# Redesigning a minibinder against a flavin reductase family protein

The target was a flavin reductase family protein: MQRSIEAAEGAAMPSVQQGSPRTLEARQFRDVLGSFTTGVVVVTTLGEDGRPIGLTVNSFNSVSLDPPLILWSLALKSPSLAAFRQHAYFAINILAEDQEPLCRQFATPSSDKFANIRFDRGVTGVPVLHATAAYLECRAFARYPGGDHEIHVGEVMAVHDHGAAPLVFHRGSVRRLIQH

The starting minibinder was: MNYANMSDEEMLELLEELAEELEELLEELEAYGDEADEDDVETLRDTYEDGVEAAEEFEEAIENNEKAGSHWFSVQDLDNSIFYAKKILKRLR

Predicted starting complex, target first:
């Protein structure tokens, strides 16, 4: 008796599940994810040479109140991966409703993403963008594998709430909240 | 009411430029044959095709006077893939 596992083929699907659930159609998956409305965030840090680094994401979420933790995810293919792995601090800049230009600036390739951008250095030394809805300064806490992304957890060191209405992301588009 | 539609045309141009750059890098990678990891090349090709599709959606929306939305994730996906393709090529060259 040599290949009894293969002989059981008729009783069970191959090692790949029926309908190939592991091969989700990528566009359909992205479309379903788009139904979950998020804010828009620019995550900022410093490079090895002290240059400001930033990128646009919508993967920000809360994790814990005590200790105060948040998460976001970073593509493993990102040019910014090394900076976010190496620097001890980063900031979460929650964009305001009129800041779609910042969303684009930090989402697109550029020789200097901080050109003509107003920012300060926060208490942790990382860039904090002006006029955002809010920002959080974080200490790198932990990282976890997440497929083609890496999950970054930060411990929140400082928060600022500017009270502005946020930029919203829904179904692949930036939007504004309806206010009453 | 006057939410800027100028981002659709700028986004289309950017998507087309990035897709063209990725295609050129893919052609170079494919010329290396088996020396380039087949799974890497396939993933980069998929990203290229997704980028072309996103550009087509923007073009259609512009022709129909519709809002195409923001495809900044598509731009980032292309940019990340260009960076990664260059990293592979640097190793192979």
């Amino acid at each position: 008796m040599q290949r009894s596992i293969e002989a059981a083929e008729g009783a069970a699907m191959p090692s790949v599940q029926q309908g190939s659930p592991r091969t989700l159609e990528a566009r359909q998956f992205r479309d379903v994810l788009g139904s979950f409305t998020t804010g828009v965030v620019v995550v900022t840090t410093l490079g090895e040479d002290g240059r400001p680094i930033g990128l646009t994401v919508n993967s920000f979420n809360s994790v814990s109140l005590d200790p105060p933790l948040i998460l976001w995810s970073l593509a493993l293919k990102s040019p910014s991966l090394a900076a976010f792995r190496q620097h001890a601090y980063f900031a979460i800049n929650i964009l305001a409703e009129d800041q779609e230009p910042l969303c684009r600036q930090f989402a697109t390739p550029s020789s200097d993403k901080f050109a003509n951008i107003r920012f300060d250095r926060g208490v942790t030394g990382v860039p904090v963008l002006h006029a955002t809805a809010a920002y959080l300064e974080c200490r790198a806490f932990a990282r976890y594998p997440g497929g083609d992304h890496e999950i970054h957890v930060g411990e929140v060191m400082a928060v600022h709430d500017h009270g502005a209405a946020p930029l919203v992301f829904h179904r692949g588009s930036v939007r504004r909240l309806i206010q009453h | 009411m006057n939410y800027a539609n100028m981002s659709d045309e700028e986004m289309l141009e950017l998507l087309e430029e990035l897709a063209e750059e990725l295609e050129e890098l893919l052609e170079e990678l494919e010329a290396y044959g088996d020396e380039a990891d087949e799974d890497d090349v396939e993933t980069l090709r998929d990203t290229y095709e997704d980028g072309v599709e996103a550009a087509e959606e923007f073009e259609e929306a512009i022709e129909n006077n519709e809002k195409a939305g923001s495809h900044w994730f598509s731009v980032q996906d292309l940019d990340n893939s260009i960076f990664y393709a260059k990293k592979i090529l640097k190793r192979l060259r």

All structures and effects on binding described here were computed, and none was measured.

## Round 1: Asp50→Tyr/Glu57→Tyr

Two acids on the binder's second helix became tyrosines. Asp50 had formed a salt bridge with target Arg30, and Glu57 with target Arg27.

Predicted affinity was lower than for the starting design, which remained the reference, the best design so far. The variant had no reliable pose. Tyrosine can stack against arginine but cannot balance its charge, so lost ion pairing was a likely cause, though the two swaps could not be judged separately.

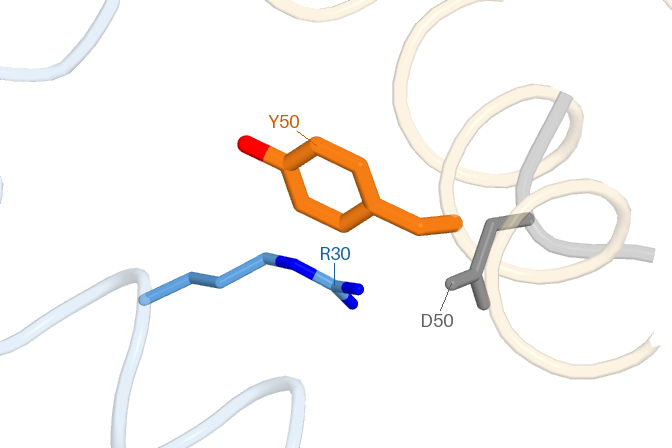
Asp50→Tyr is shown beside target Arg30, with the old side chain in gray, the new one in orange and the target in blue. Here and below, any dashes link polar atoms that lie close in one sampled model; the discussion ignores those that don't recur across predictions.

## Round 2: Gln76→Ile

Gln76, on the binder's third helix, had hydrogen-bonded to the backbone of target Thr56 and rested against target Ala107.

Swapping it for isoleucine was predicted to destabilize the complex severely, and no dependable binding mode emerged. Isoleucine is shorter, branches close to the main chain and has no polar tip, so it presumably left that stretch of target backbone without a partner.

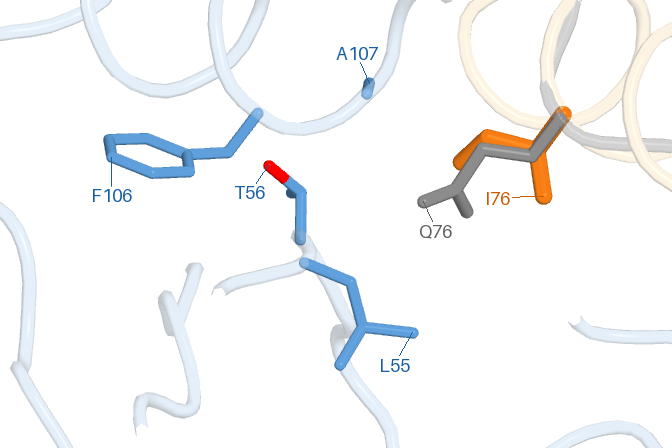
Gln76→Ile is overlaid on the reference pose, with target Leu55, Thr56, Phe106 and Ala107.

## Round 3: Asp50→Glu/Phe73→Arg

This round lengthened the binder acid paired with target Arg30 and put arginine in place of Phe73, whose ring had lain against target Asn58 and Phe169.

The pair underperformed in silico and could not be placed on the target with confidence. Putting a charge into an aromatic packing site was a plausible cost, but the longer acid may also have fitted Arg30 poorly.

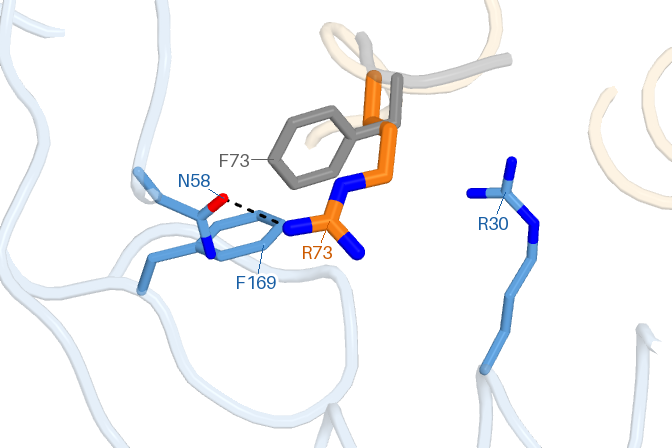
Phe73→Arg is shown with target Arg30, Asn58 and Phe169.

## Round 4: Gln76→Glu

Binder Gln76, the partner of target Thr56 and Ala107, was exchanged for an acid of nearly the same shape.

Predicted affinity was far lower, and the pose was uncertain. Glutamate keeps the reach of glutamine but, like isoleucine, has no side-chain hydrogen bond donor. Together, the two swaps suggested that the amide donated to the backbone carbonyl of Thr56, and that shape alone was insufficient.

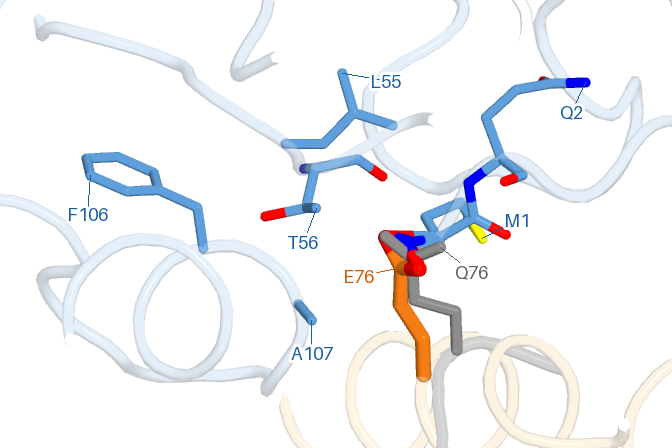
Gln76→Glu is shown with target residues including Leu55, Thr56, Phe106 and Ala107.

## Round 5: Glu10→Asp

Glu10, on the binder's first helix, had no persistent contact with the target and was shortened by one methylene.

Predicted affinity was essentially unchanged, so the reference stood. Aspartate found no lasting partner either, and the length of this acid seemed to matter little.

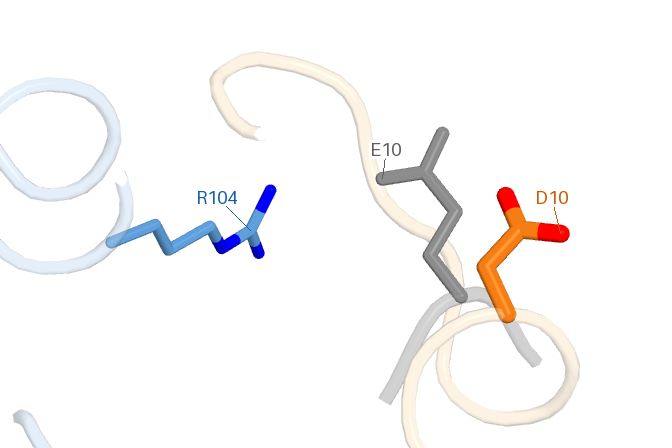
Glu10→Asp is shown with target Arg104.

## Round 6: Asp79→Trp/Tyr84→Glu

Both swaps fell on the binder's third helix, where Asp79 had touched target Pro109 and Tyr84 had leaned on target Lys77.

In silico, the variant performed about as well as the reference and was not carried forward. Each new side chain kept its predecessor's partner. Elsewhere, binder Ser81 gained a hydrogen bond to Lys77, while binder Leu18 lost contact with Pro109. Either both positions were tolerant, or gains and losses cancelled.

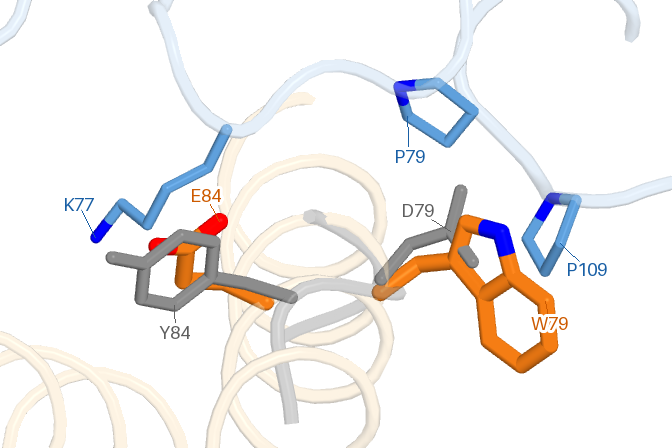
Asp79→Trp/Tyr84→Glu is shown with target Lys77, Pro79 and Pro109.

## Round 7: Glu10→Ile

Binder Glu10, which had no regular partner on the target, was replaced this time with a branched hydrophobic residue.

The swap was predicted to destabilize the complex and gave no trustworthy pose. Direct contacts did not explain this. Since aspartate had been tolerated, the position may have needed negative charge, or simply a polar surface.

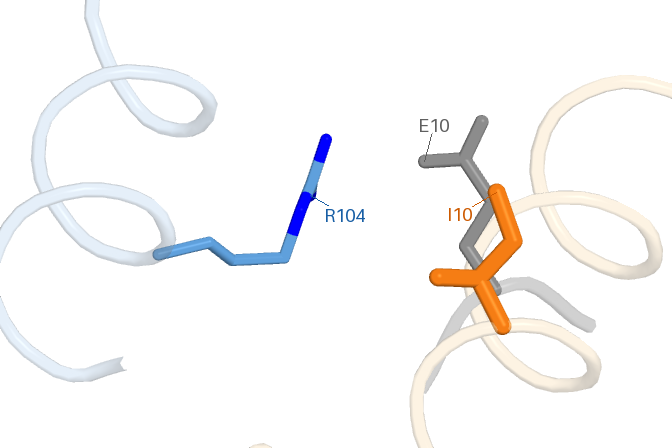
Glu10→Ile is shown with target Arg104.

## Round 8: Asn80→Asp

Asn80, on the binder's third helix, had sat against Lys77 and Ser78 in a target loop. The swap preserved its size and added a negative charge.

This variant outperformed the starting design in silico and became the reference. Asp80 kept those contacts and also reached target Pro79, while binder Thr47 and Ser81 both gained hydrogen bonds to Lys77. Although Asp80 formed no salt bridge in the model, its charge may have helped settle the lysine near those hydroxyls.

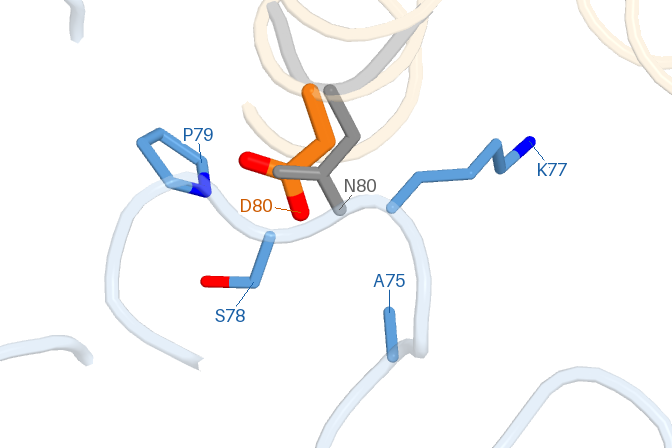
Asn80→Asp is shown with target Ala75, Lys77, Ser78 and Pro79.

## Round 9: Val75→Ser

With Asp80 in place, serine replaced Val75, a third-helix residue of the binder that had nestled against target Thr108.

The result was a much lower predicted affinity, with no well-defined pose. Valine's methyl groups probably supplied a close nonpolar fit against the threonine that a small hydroxyl side chain could not reproduce.

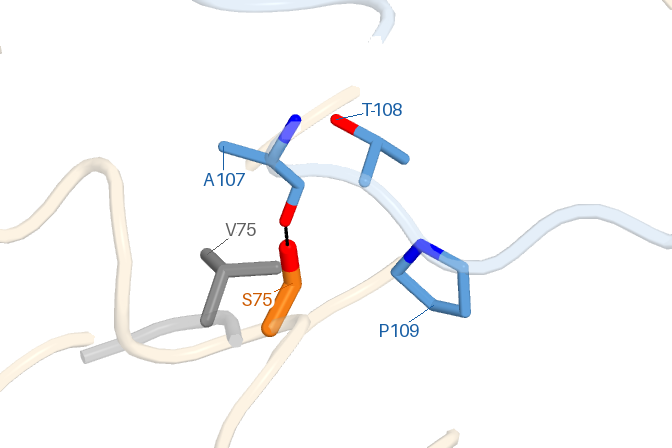
Val75→Ser is shown with target Ala107, Thr108 and Pro109.

## Round 10: Glu53→Asp/Ser81→Tyr

Binder Glu53 had formed a salt bridge from the second helix to target Arg27, and binder Ser81 had hydrogen-bonded to target Lys77.

Shortening the first and enlarging the second gave a design that underperformed the reference in silico. Asp53 kept the salt bridge, but Tyr81 merely lay against Lys77. Binder Thr47 also lost its bond to that lysine, and binder Phe83 left target Ser78, although the backbone of binder Ala4 gained a hydrogen bond to target Gln105. Crowding around the lysine was a reasonable explanation, but neither swap was tested alone.

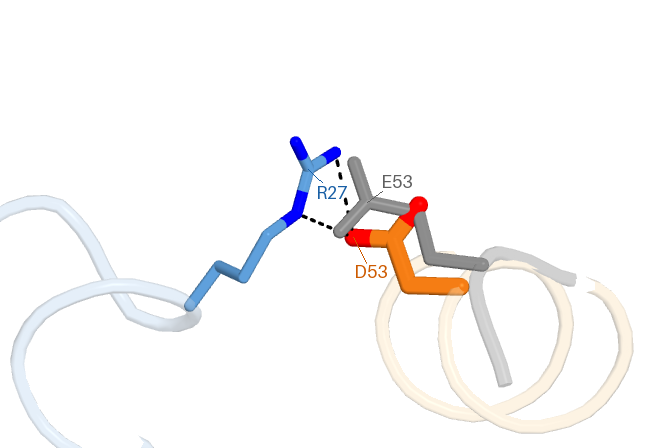
Glu53→Asp is shown with target Arg27.

## Round 11: Asp50→Glu/Phe73→Ser

Binder Asp50, the partner of target Arg30, was lengthened again, now alongside a serine at position 73. In the reference, binder Phe73 had covered target Thr56, Val57, Asn58 and Phe169.

These swaps were predicted to destabilize the complex greatly, and no convincing pose was found. Serine would have left most of the ring's space empty. Rounds 3 and 11 both fitted a need for a large nonpolar group there, but both included Asp50→Glu, whose share remained unknown.

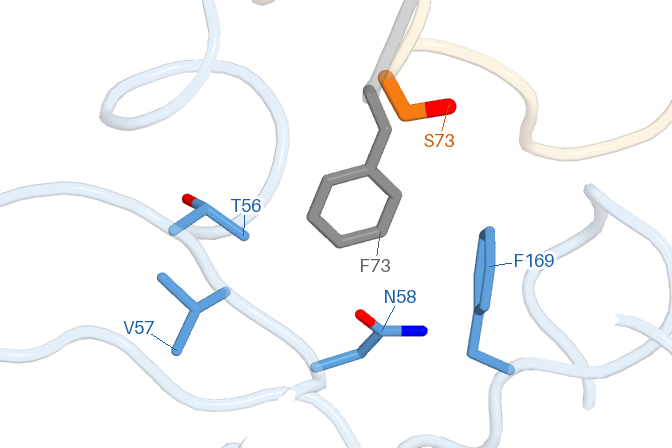
Phe73→Ser is overlaid on the reference pose, with target Thr56, Val57, Asn58 and Phe169.

## Round 12: Met6→Ala/Glu57→Asp

Two binder side chains were trimmed. Met6, in the N-terminal loop, had only grazed target Arg104, while Glu57 had lain along target Arg27 and formed a salt bridge with it.

Predicted affinity was far higher, and both swaps joined Asp80 in the reference. The backbone of Ala6 now hydrogen-bonded to Arg104, and Asp57 retained the salt bridge. Binder Leu14 gained contact with target Pro109, binder Trp72 traded target Arg104 for Val57, and binder Phe73 lost target Thr56 and Val57. Removing the methionine may have let the loop approach, and the shorter acid may have been easier to order, but the gain could be assigned only to the pair.

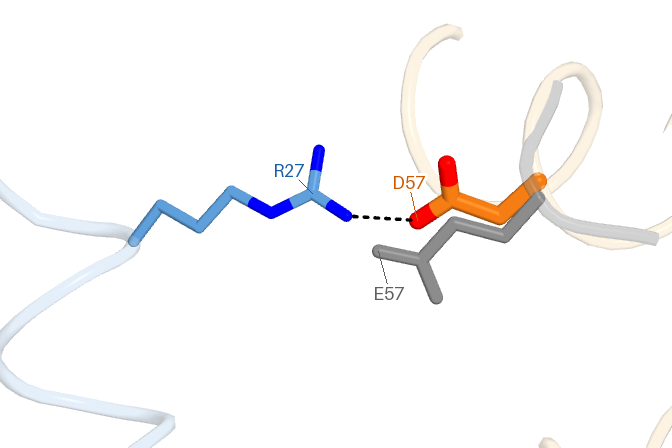
Glu57→Asp is shown with target Arg27.

## Round 13: Val75→Lys

Binder Val75, still in contact with target Thr108, gave way to a long, positively charged side chain.

The variant underperformed by a wide margin in silico, and its placement was unreliable. With both a smaller and a larger polar residue disfavored, the site appeared to need a compact hydrophobic group.

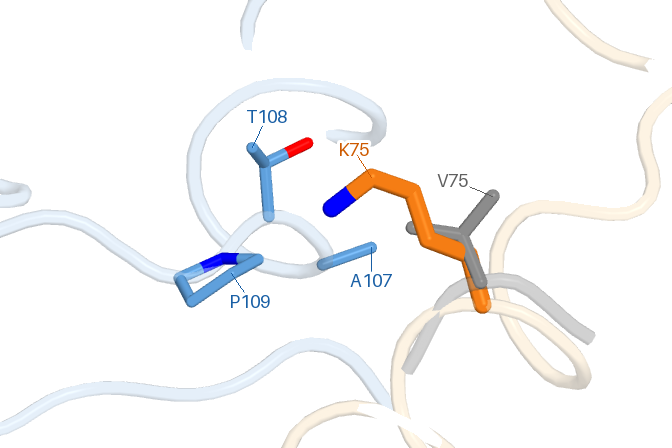
Val75→Lys is shown with target Ala107, Thr108 and Pro109.

## Round 14: Tyr3→Gln/Asp80→Gln

Glutamine went into two binder positions. Tyr3, in the N-terminal loop, had rested on target Thr108, and Asp80 on target Lys77, Ser78 and Pro79.

Predicted affinity came out lower, leaving the reference as it was. Gln3 made no lasting contact, Gln80 kept the same neighbors, and the binder shifted. Its Ala4, Ala6 and Leu14 lost their respective contacts with target Pro101, Arg104 and Thr108. In exchange, binder Glu10 formed a salt bridge with Arg104, and binder Ser70 and Trp72 hydrogen-bonded to target Glu100. These new bonds apparently did not make up for a loosened N-terminal loop, the lost charge at position 80, or both.

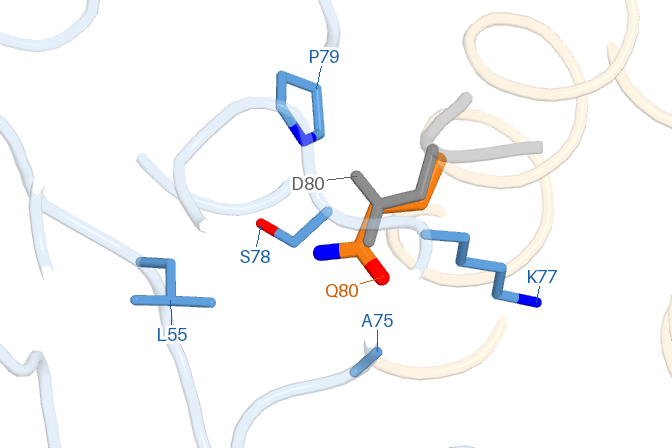
Asp80→Gln is shown with target Leu55, Ala75, Lys77, Ser78 and Pro79.

## Round 15: Trp72→Ile

Isoleucine replaced Trp72 on the binder's third helix, where the indole had spread across target Thr56, Val57, Asn58, Cys103, Ala107 and Phe169.

The swap was predicted to stabilize the complex and was kept. Ile72 occupied a smaller patch formed by target Cys103, Arg104 and Ala107, while neighboring binder Phe73 picked up Thr56, Val57 and Asn58. The two aromatic residues had probably competed for one surface, and the smaller side chain let the phenylalanine seat itself.

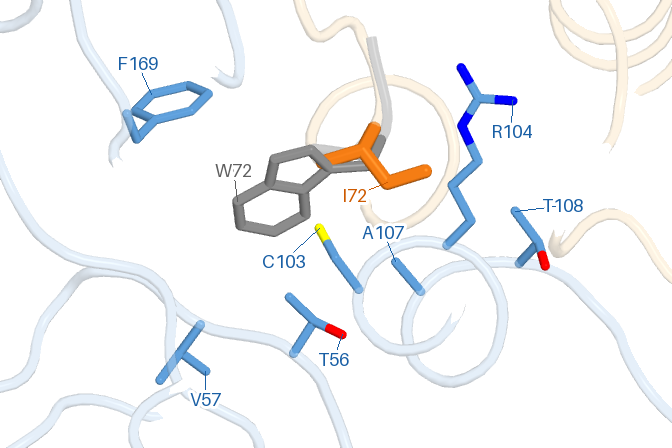
Trp72→Ile is shown with target Thr56, Val57, Cys103, Arg104, Ala107, Thr108 and Phe169.

## The final design

The best design came from round 15 and carried Met6→Ala/Glu57→Asp/Trp72→Ile/Asn80→Asp. It far outperformed the starting design in silico, with a confidently modelled interface.

Its sequence was: MNYANASDEEMLELLEELAEELEELLEELEAYGDEADEDDVETLRDTYEDGVEAAEDFEEAIENNEKAGSHIFSVQDLDDSIFYAKKILKRLR

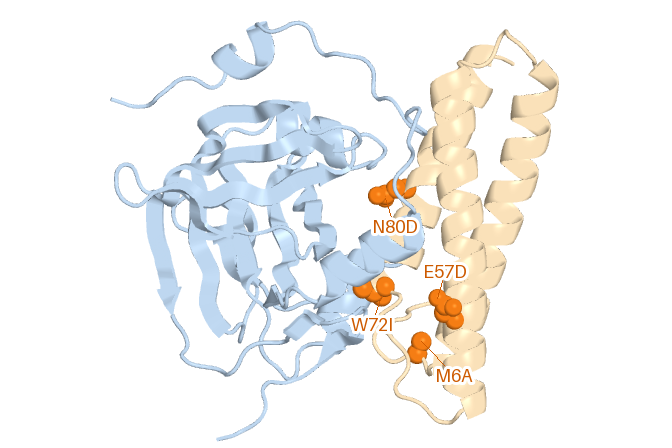
The final complex is shown with the target in pale blue, the binder in pale orange and the side chains changed from the start as orange spheres.

## What this target wants from a binder

The predictions favored an interface centered on the binder's third helix. Gln76 offered an amide to the backbone of target Thr56, and Val75 a compact nonpolar contact with target Thr108. Binder Phe73 spread its ring over target residues 56 to 58 and Phe169, with isoleucine preferred to tryptophan beside it at position 72.

Around this center, the models favored acids and small hydroxyl groups facing the target's basic residues. Binder Asp80, Thr47 and Ser81 gathered around target Lys77, while binder Asp50, Glu53 and Asp57 paired with target Arg27 and Arg30. In the binder's N-terminal loop, Tyr3 met target Thr108 and the backbone of Ala6 met target Arg104, although the evidence for both came from paired swaps.

The predictions argued most strongly against losing the amide at binder position 76 or making position 75 polar, and also disfavored isoleucine at position 10. Paired swaps warned, less specifically, against removing the ring at 73, replacing the second-helix acids with tyrosine, or adding bulk at 81.